The antibody in this design covers an exposed strand and the neighbouring loops of a lipoyl-binding domain-containing protein from a Candidatus Acetothermia bacterium. Oily side chains lie there among acidic ones, beside backbone open to hydrogen bonding. Every structure here is a computer prediction, and every outcome is calculated from its interface rather than measured.

The target: MSEENDKYLHLPDLGEVDEVTIVEWLKGEGESFAVGDDLVEVETEKTTFIVDAPAAGRIERILRRAGEKACTGDRLAELTSQL

The starting antibody Fv: VH: QVQLQESGPGLVKPSETLSLTCTVSGGSSISDSSTLGWIRQPPGKGLEWIGSIYYIRFTLYNPSLKSRVTISVDTSKNQFSLKMNSMTAADTAVYYCARRDFPVRDIDTGEVIGDNDYWGQGTLVTVSS VL: QSALTQPPSVSGAPGQRVAISCTGSSANIGAGSKVHWYQQLPRTAPKLLIYGNSNRPSGVPDRFSGSQSGTSASLVITGLQPEDEADYFCQSGDIILDMWVFGTGTKVTVL

Predicted starting complex, target first:
Amino acid sequence: MSEENDKYLHLPDLGEVDEVTIVEWLKGEGESFAVGDDLVEVETEKTTFIVDAPAAGRIERILRRAGEKACTGDRLAELTSQL
Amino acid sequence: QVQLQESGPGLVKPSETLSLTCTVSGGSSISDSSTLGWIRQPPGKGLEWIGSIYYIRFTLYNPSLKSRVTISVDTSKNQFSLKMNSMTAADTAVYYCARRDFPVRDIDTGEVIGDNDYWGQGTLVTVSS
Amino acid sequence: QSALTQPPSVSGAPGQRVAISCTGSSANIGAGSKVHWYQQLPRTAPKLLIYGNSNRPSGVPDRFSGSQSGTSASLVITGLQPEDEADYFCQSGDIILDMWVFGTGTKVTVL
């Protein structure tokens, strides 16, 4: 949508579920990642999902920490992208 | 079950543009949780990633191919495509479309539920005069 | 270097163990990028065999196992069977090249 969306990792539409709980970040603040790297594990009532990176980048700041909730489209982290 | 099928010409003349379409059927539609990609394999050789589209909007390309490749998605048709300009004999290969969804785990057992990686059967594209 | 390095071939008799190495660098496996393994039977598309270093997708027998250490990864096949004769490729992301990188491929021959 906007350039602001390219600077953030957003919770993607996981289908049946609108709200998740952050389980664990698999990359920390200041850590670099490659395309396809696992970034964050989120859980619903019965399942967990691992959200992976759409491009190489770096976690600038985590906006939703482990134990916090998030809804579809929420910003999970601020990225320094090489997109 | 999710199935992917490549379609397009099997023969392309040098300097022309290759255009391939991948149709997704038989299961869940293309979504934000899907990574859609194109990979090629010259006969008897290894796999080369061409590029992928993520969140149906982020596109990333192999740097060596980036100047002549475009990947796009049409979610209304459940399809994604590859265009590659300026084809040469070195581009002769089997072209695969592929889809990888986020892994889904049962929270109680930790076991992965179902499949999350899908490939088309591949289509041979020959570049010849 | 864009490729992960694998031995060109390995072989074993039925019932034996074979191991396939995948050697990367600090830009890919050594940067914490997870390693995936694909099996490619003759004239077929690759099929995901191991993802995230060591996880087996549904339907993959437990005689296939993966591991990662340092800048390298390994696929082990125990109880080798004739249908395991195929090409095997590792795959990882690379933070310098900003791309997927595939290994050079290993042909497994069942004697």
């Amino acid at each position: 949508m906007s350039e602001e969306n390219d600077k953030y990792l957003h919770l993607p539409d996981l289908g049946e579920v609108d709200e998740v709980t952050i389980v664990e970040w698999l990359k920390g603040e200041g850590e670099s990642f490659a395309v396809g790297d696992d970034l964050v594990e989120v859980e619903t009532e019965k399942t967990t999902f691992i959200v992976d990176a759409p491009a190489a980048g770096r976690i600038e700041r985590i906006l939703r920490r482990a134990g916090e909730k998030a809804c579809t489209g929420d910003r999970l982290a601020e990225l320094t992208s090489q997109l | 079950q999710v199935q992917l099928q490549e379609s397009g010409p099997g023969l392309v003349k040098p300097s022309e543009t290759l255009s391939l379409t991948c149709t997704v059927s038989g299961g869940s539609s293309i979504s934000d949780s899907s990574t859609l990609g194109w990979i090629r394999q010259p006969p008897g050789k290894g796999l080369e990633w061409i590029g992928s589209i993520y969140y149906i909007r982020f596109t990333l390309y192999n740097p060596s191919l980036k100047s002549r490749v475009t990947i796009s998605v049409d979610t209304s048709k459940n399809q994604f495509s590859l265009k590659m300009n300026s084809m040469t004999a070195a581009d002769t290969a089997v072209y695969y479309c592929a889809r990888r969804d986020f892994p889904v785990r049962d929270i109680d057992t930790g076991e992965v539920i179902g499949d999350n990686d899908y490939w088309g059967q591949g289509t041979l594209v020959t570049v010849s005069s | 270097q864009s490729a992960l390095t694998q031995p060109p071939s390995v072989s074993g008799a039925p019932g034996q163990r074979v191991a396939i190495s995948c050697t990367g660098s600090s830009a890919n496996i050594g940067a914490g990028s997870k390693v995936h393994w694909y099996q490619q039977l003759p004239r077929t598309a690759p099929k995901l065999l191991i993802y995230g270093n060591s996880n087996r997708p549904s339907g993959v027998p437990d005689r296939f196992s993966g591991s990662q250490s340092g800048t390298s990864a390994s696929l082990v096949i125990t109880g080798l069977q004739p249908e395991d004769e195929a090409d095997y490729f590792c795959q990882s992301g690379d933070i310098i090249l900003d791309m997927w990188v595939f290994g050079t491929g290993t042909k497994v021959t069942v004697l």

H: and L: mark the antibody's heavy and light chains, each numbered sequentially; target residues have no prefix. Each step is compared with the incumbent, the best design so far.

## Along the strand

H:Phe102 packs against Pro12, Leu14 and Ile50 through Asp52, H:Val104 against Thr47 and Phe49, and L:Asp98 bonds to Ala56's backbone. What happens with valine in place of H:Phe102, leucine in place of H:Val104 and phenylalanine in place of L:Asp98?

The variant is predicted to bind more weakly. It has no reliable pose, so we cannot tell which swap is responsible.

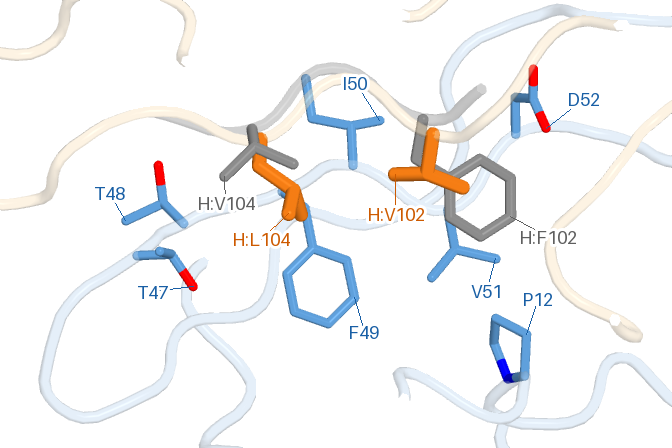
Valine at H:102 and leucine at H:104 are shown near Pro12 and Thr47 through Asp52, with old side chains gray, new ones orange and target residues blue. Here and below, any dashes link polar atoms that lie close in one sampled model; only those that persist from model to model count as bonds in the text.

## Two hydroxyls

H:Tyr55 rests on Pro12, and L:Ser33 hydrogen-bonds to Asp37. How does the design fare with phenylalanine in place of H:Tyr55 and aspartate in place of L:Ser33?

Predicted binding weakens, and the placement is uncertain. An aspartate facing Asp37 could turn a hydrogen bond into repulsion.

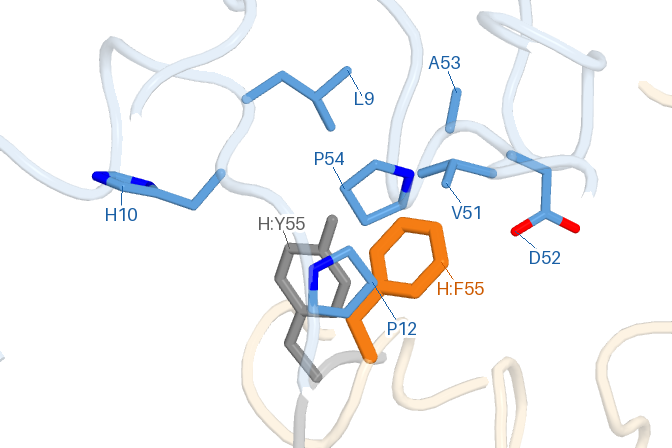
Phenylalanine at H:55, laid onto the incumbent's pose, is shown with Pro12, Val51 and Asp52.

## Two aspartates

H:Asp106 grazes Lys46, while L:Asp98 holds Ala56's backbone. What about arginine in place of H:Asp106 and isoleucine in place of L:Asp98?

This version is predicted to bind far more weakly, with no dependable pose. Arginine may repel Lys46, and isoleucine's side chain cannot hydrogen-bond.

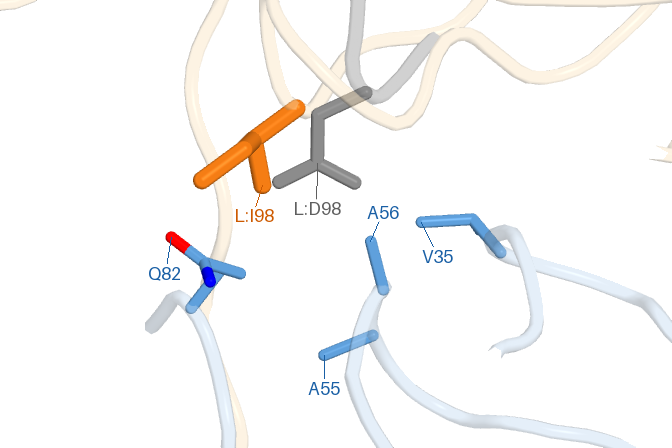
Isoleucine at L:98 is shown with Ala55, Ala56 and Gln82.

## Around Val35

H:Leu60 nestles against Val35 and Ala55, and L:Asp94 brushes Ala34. What follows from phenylalanine in place of H:Leu60 and glycine in place of L:Asp94?

Much weaker binding is predicted, and the model cannot settle the complex. The ring might crowd its neighbours, or glycine might loosen its loop.

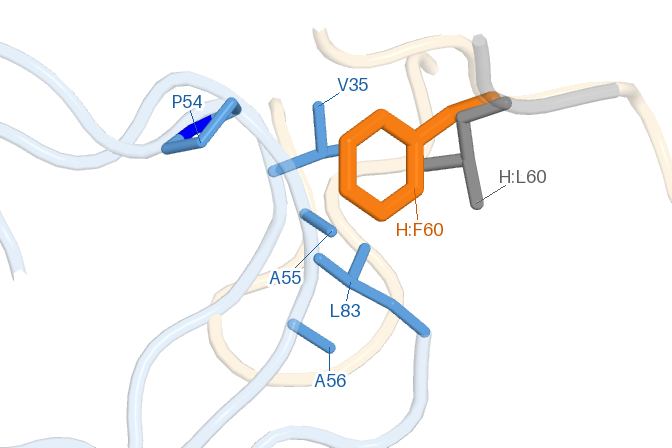
Phenylalanine at H:60, overlaid on the incumbent's pose, is shown with Val35 and Ala55.

## One carbon each

H:Ile107 lies against Glu43, Lys46 and Thr48 and bonds backbone to backbone with Lys46; L:Asp98 still meets Ala56. Does it matter if we put valine in place of H:Ile107 and glutamate in place of L:Asp98?

It does: the variant is predicted to bind more weakly. Its pose is doubtful, but side-chain length may count at either site.

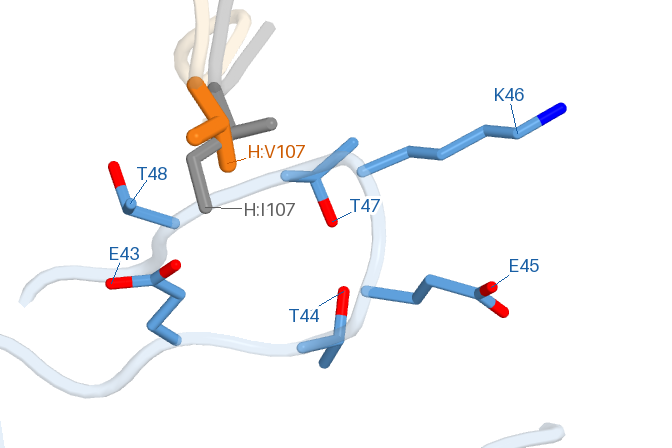
Valine at H:107 is shown with Glu43 through Thr48.

## The backbone

H:Arg105 shares a backbone hydrogen bond with Thr48, and L:Gly32 just reaches Lys27. What do proline in place of H:Arg105 and valine in place of L:Gly32 do?

The model predicts far weaker binding and offers no trustworthy pose. Proline lacks an amide hydrogen and may disrupt the pairing, while valine restricts a backbone that glycine leaves flexible.

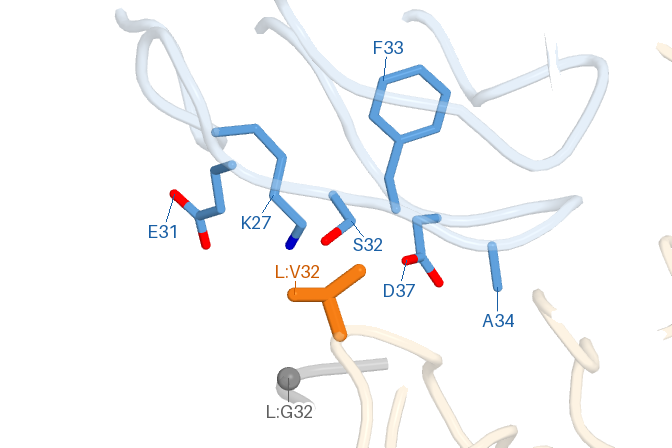
Valine at L:32 is shown with Lys27, Ser32 and Asp37.

## Light-chain charges

L:Ser33 bonds to Asp37, L:Ile95 covers Phe33 and Ala34, and L:Met99 skims Val35. How does the target take arginine in place of L:Ser33, aspartate in place of L:Ile95 and glutamate in place of L:Met99?

Binding is predicted to be much weaker, with the pose unresolved. Two added acids may suit this acidic target poorly, though no swap is tested alone. The starting design is still the incumbent.

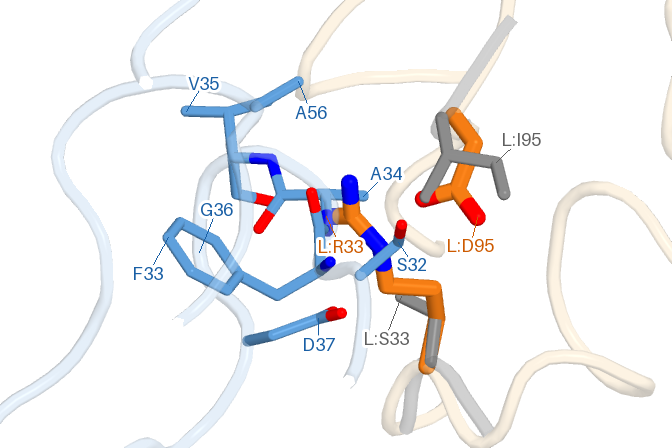
Arginine at L:33 and aspartate at L:95, laid onto the incumbent's pose, are shown with Ser32 through Asp37.

## Two isoleucines

H:Ile56 has no steady target contact, whereas L:Ile95 sits on Phe33 and Ala34. What if we put arginine in place of each?

The design is predicted to bind far more tightly, and both swaps enter the new incumbent. L:Arg95 packs against Ser32 and Ala34, while H:Arg56 stays clear of the target. L:Lys34 gains a salt bridge to Asp38 and L:Trp100 reaches Gly36, though H:Asp32 leaves Pro12 and Asp13. Added positive charge plausibly complements the acidic target, but neither arginine can take sole credit.

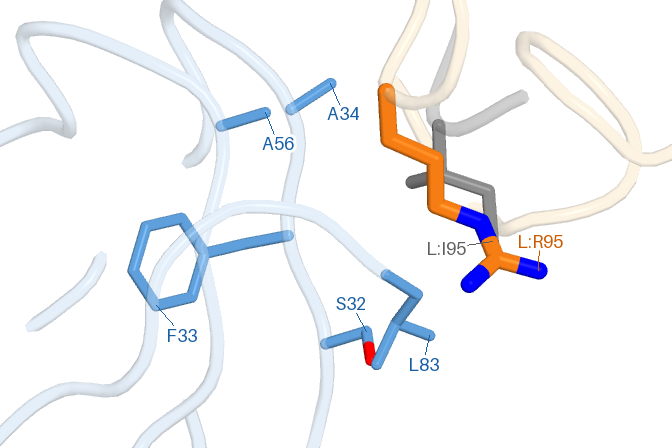
Arginine at L:95 is shown with Ser32, Phe33 and Ala34.

## Smaller side chains

H:Ile107 spans Glu43 and Lys46 through Thr48, L:Arg95 meets Ser32 and Ala34, and L:Ile96 grazes Gln82. What comes of glycine in place of H:Ile107, serine in place of L:Arg95 and valine in place of L:Ile96?

The trimmed antibody is predicted to bind more weakly. H:Gly107 and L:Val96 make no steady contact, L:Ser95 keeps only Ala34, and the Asp38 salt bridge disappears. Gains at Asp13 and Phe49 apparently cannot repay those losses.

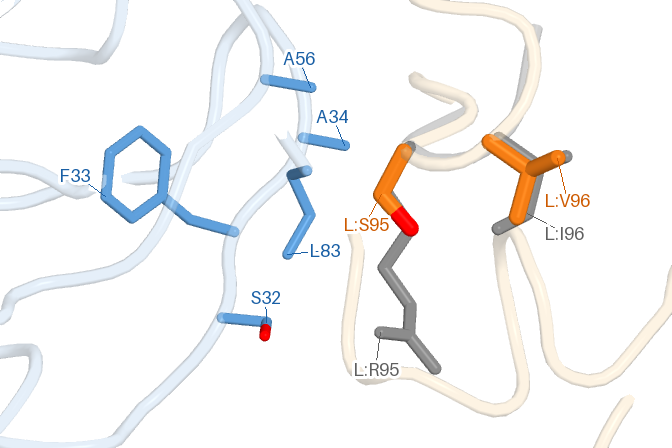
Serine at L:95 and valine at L:96 are shown with Ser32, Ala34 and Leu83.

## Both chains

H:Tyr54 bonds to Asp52's backbone and leans on Pro54, L:Asp94 brushes Ala34, and L:Asp98 engages Ala56. Where do arginine in place of H:Tyr54, tryptophan in place of L:Asp94 and asparagine in place of L:Asp98 leave us?

We get far weaker predicted binding and no credible pose. Losing the ring against Pro54 or adding tryptophan's bulk could be the cause.

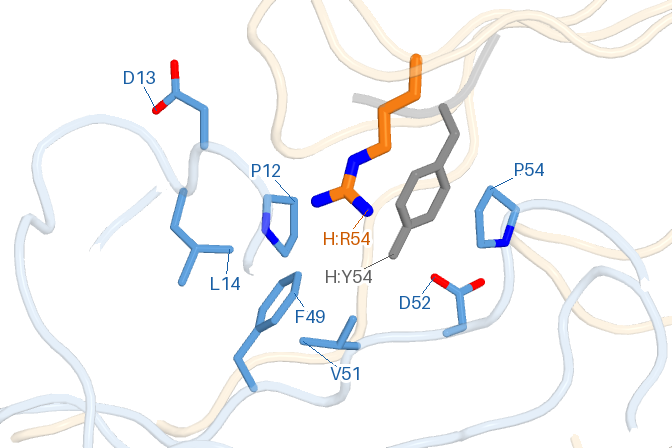
Arginine at H:54, overlaid on the incumbent's pose, is shown with Asp52 and Pro54.

## Beside Ala34

L:Gly93 and L:Asp94 both lightly touch Ala34, the glycine also Val35. What is the effect of threonine in place of L:Gly93 and arginine in place of L:Asp94?

The pair is predicted to bind much more weakly, and its placement is unreliable. All three replacements for L:Asp94 have accompanied large drops, so it may support the loop's shape, though it never changes alone.

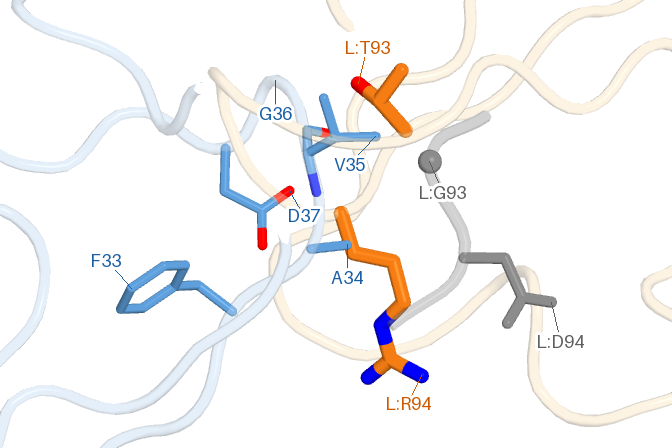
Threonine at L:93 and arginine at L:94, laid onto the incumbent's pose, are shown with Phe33 through Asp37.

## Position H:104

H:Val104 touches Thr47 and Phe49. What does tyrosine in place of H:Val104 do by itself?

This one swap is predicted to weaken binding greatly. Tyrosine keeps Phe49 but loses Thr47, despite new contacts from H:Tyr54 to Val35 and H:Tyr55 to Pro54. The site probably favors a compact side chain, which also fits the earlier leucine result.

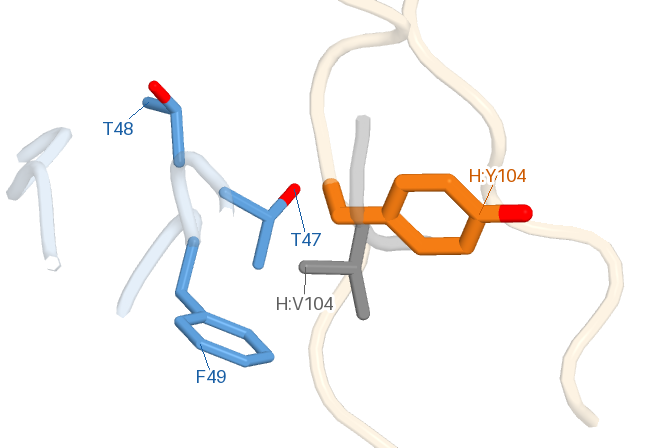
Tyrosine at H:104 is shown with Thr47, Thr48 and Phe49.

## Position H:103

H:Pro103 makes no steady contact with the target. What changes with leucine in place of H:Pro103?

The antibody is predicted to bind more tightly and becomes the incumbent. H:Leu103 packs on Ile50 and forms a backbone hydrogen bond with it, probably because leucine supplies the amide hydrogen that proline lacks. H:Asp32 also regains Asp13, while L:Arg95 comes near the like-charged Lys27.

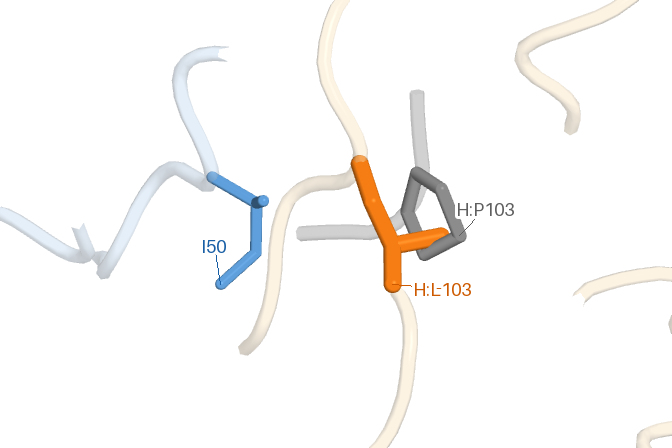
Leucine at H:103 is shown with Ile50.

## Near Pro54 and Ala56

H:Phe58 rests on Pro54, and L:Asp98 bonds to Ala56's backbone. How do histidine in place of H:Phe58 and phenylalanine in place of L:Asp98 compare?

Weaker binding is predicted. H:His58 trades Pro54 for Met1, and L:Phe98 packs against Ala56, Gln82 and Leu83 without the hydrogen bond. Extra packing, it seems, does not replace what is lost.

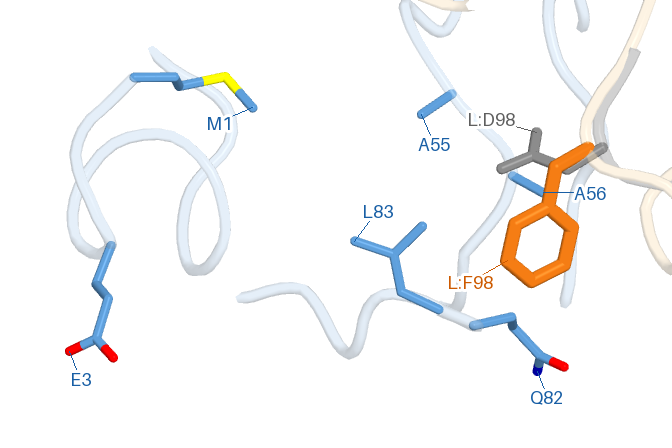
Phenylalanine at L:98 is shown with Ala56, Gln82 and Leu83.

## Two rings and an acid

H:Phe58 meets Pro54, H:Phe102 covers Pro12, Leu14 and Phe49 through Val51, and L:Asp98 holds Ala56. What about tyrosine in place of H:Phe58, isoleucine in place of H:Phe102 and asparagine in place of L:Asp98?

Together they are predicted to bind more tightly, and all three are kept. H:Tyr58 retains Pro54, adds Asn5 and Leu83, and hydrogen-bonds to Tyr8's backbone and to His10. L:Asn98 bonds to the backbones of both Ala56 and Gln82. H:Ile102 touches only Phe49 and Ile50, but H:Ser33 picks up Leu14 and H:Tyr55 picks up Val51. The new hydrogen bonds may explain the gain, although the same asparagine appeared in a much weaker variant, so context matters.

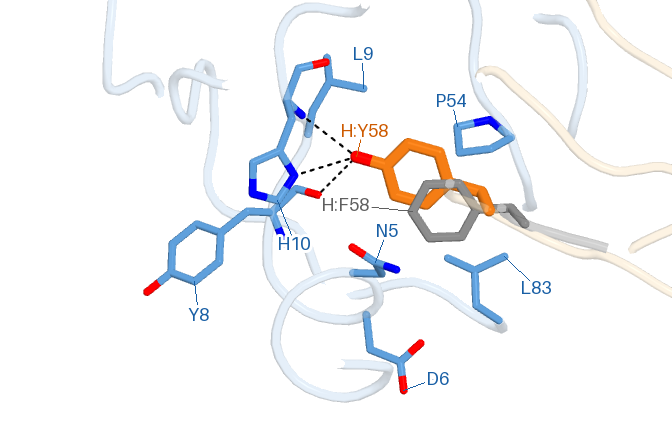
Tyrosine at H:58 is shown with Asn5, Tyr8, His10, Pro54 and Leu83.

## What the target wants

This incumbent is the best design overall, with a confidently modelled interface, and is predicted to bind far more tightly than the start. It carries H:Arg56, H:Tyr58, H:Ile102, H:Leu103, L:Arg95 and L:Asn98.

Its sequence: VH: QVQLQESGPGLVKPSETLSLTCTVSGGSSISDSSTLGWIRQPPGKGLEWIGSIYYRRYTLYNPSLKSRVTISVDTSKNQFSLKMNSMTAADTAVYYCARRDILVRDIDTGEVIGDNDYWGQGTLVTVSS VL: QSALTQPPSVSGAPGQRVAISCTGSSANIGAGSKVHWYQQLPRTAPKLLIYGNSNRPSGVPDRFSGSQSGTSASLVITGLQPEDEADYFCQSGDRILNMWVFGTGTKVTVL

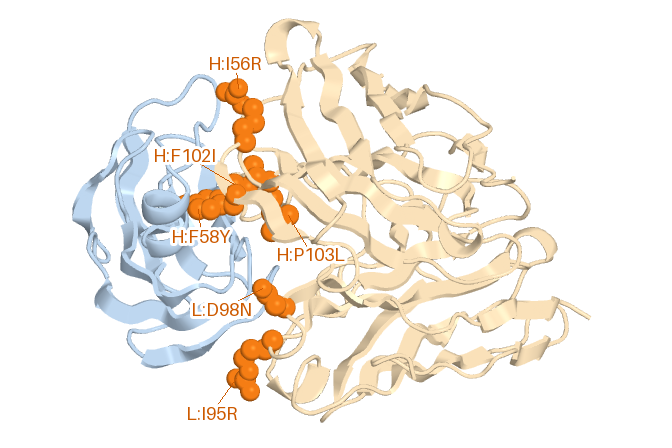
The final complex is shown with the target pale blue, the binder pale orange and the changed side chains as orange spheres.

The predictions favor a heavy-chain loop that pairs its backbone with Lys46, Thr48 and Ile50. That loop suits hydrophobic side chains at H:102, leucine at H:103, compact valine at H:104 and isoleucine at H:107. Around Pro54, they favor tyrosines that both pack and hydrogen-bond, with H:Leu60 against Val35. In the light chain, they favor serine facing Asp37, lysine facing Asp38, arginine at L:95 and a short polar side chain at L:98 for Ala56's backbone.

They disfavor proline in the paired stretch and bulk at H:104. On the less certain evidence of combined swaps, they also disfavor new acids near Phe33 through Asp38 and changes to L:Gly93 or L:Asp94.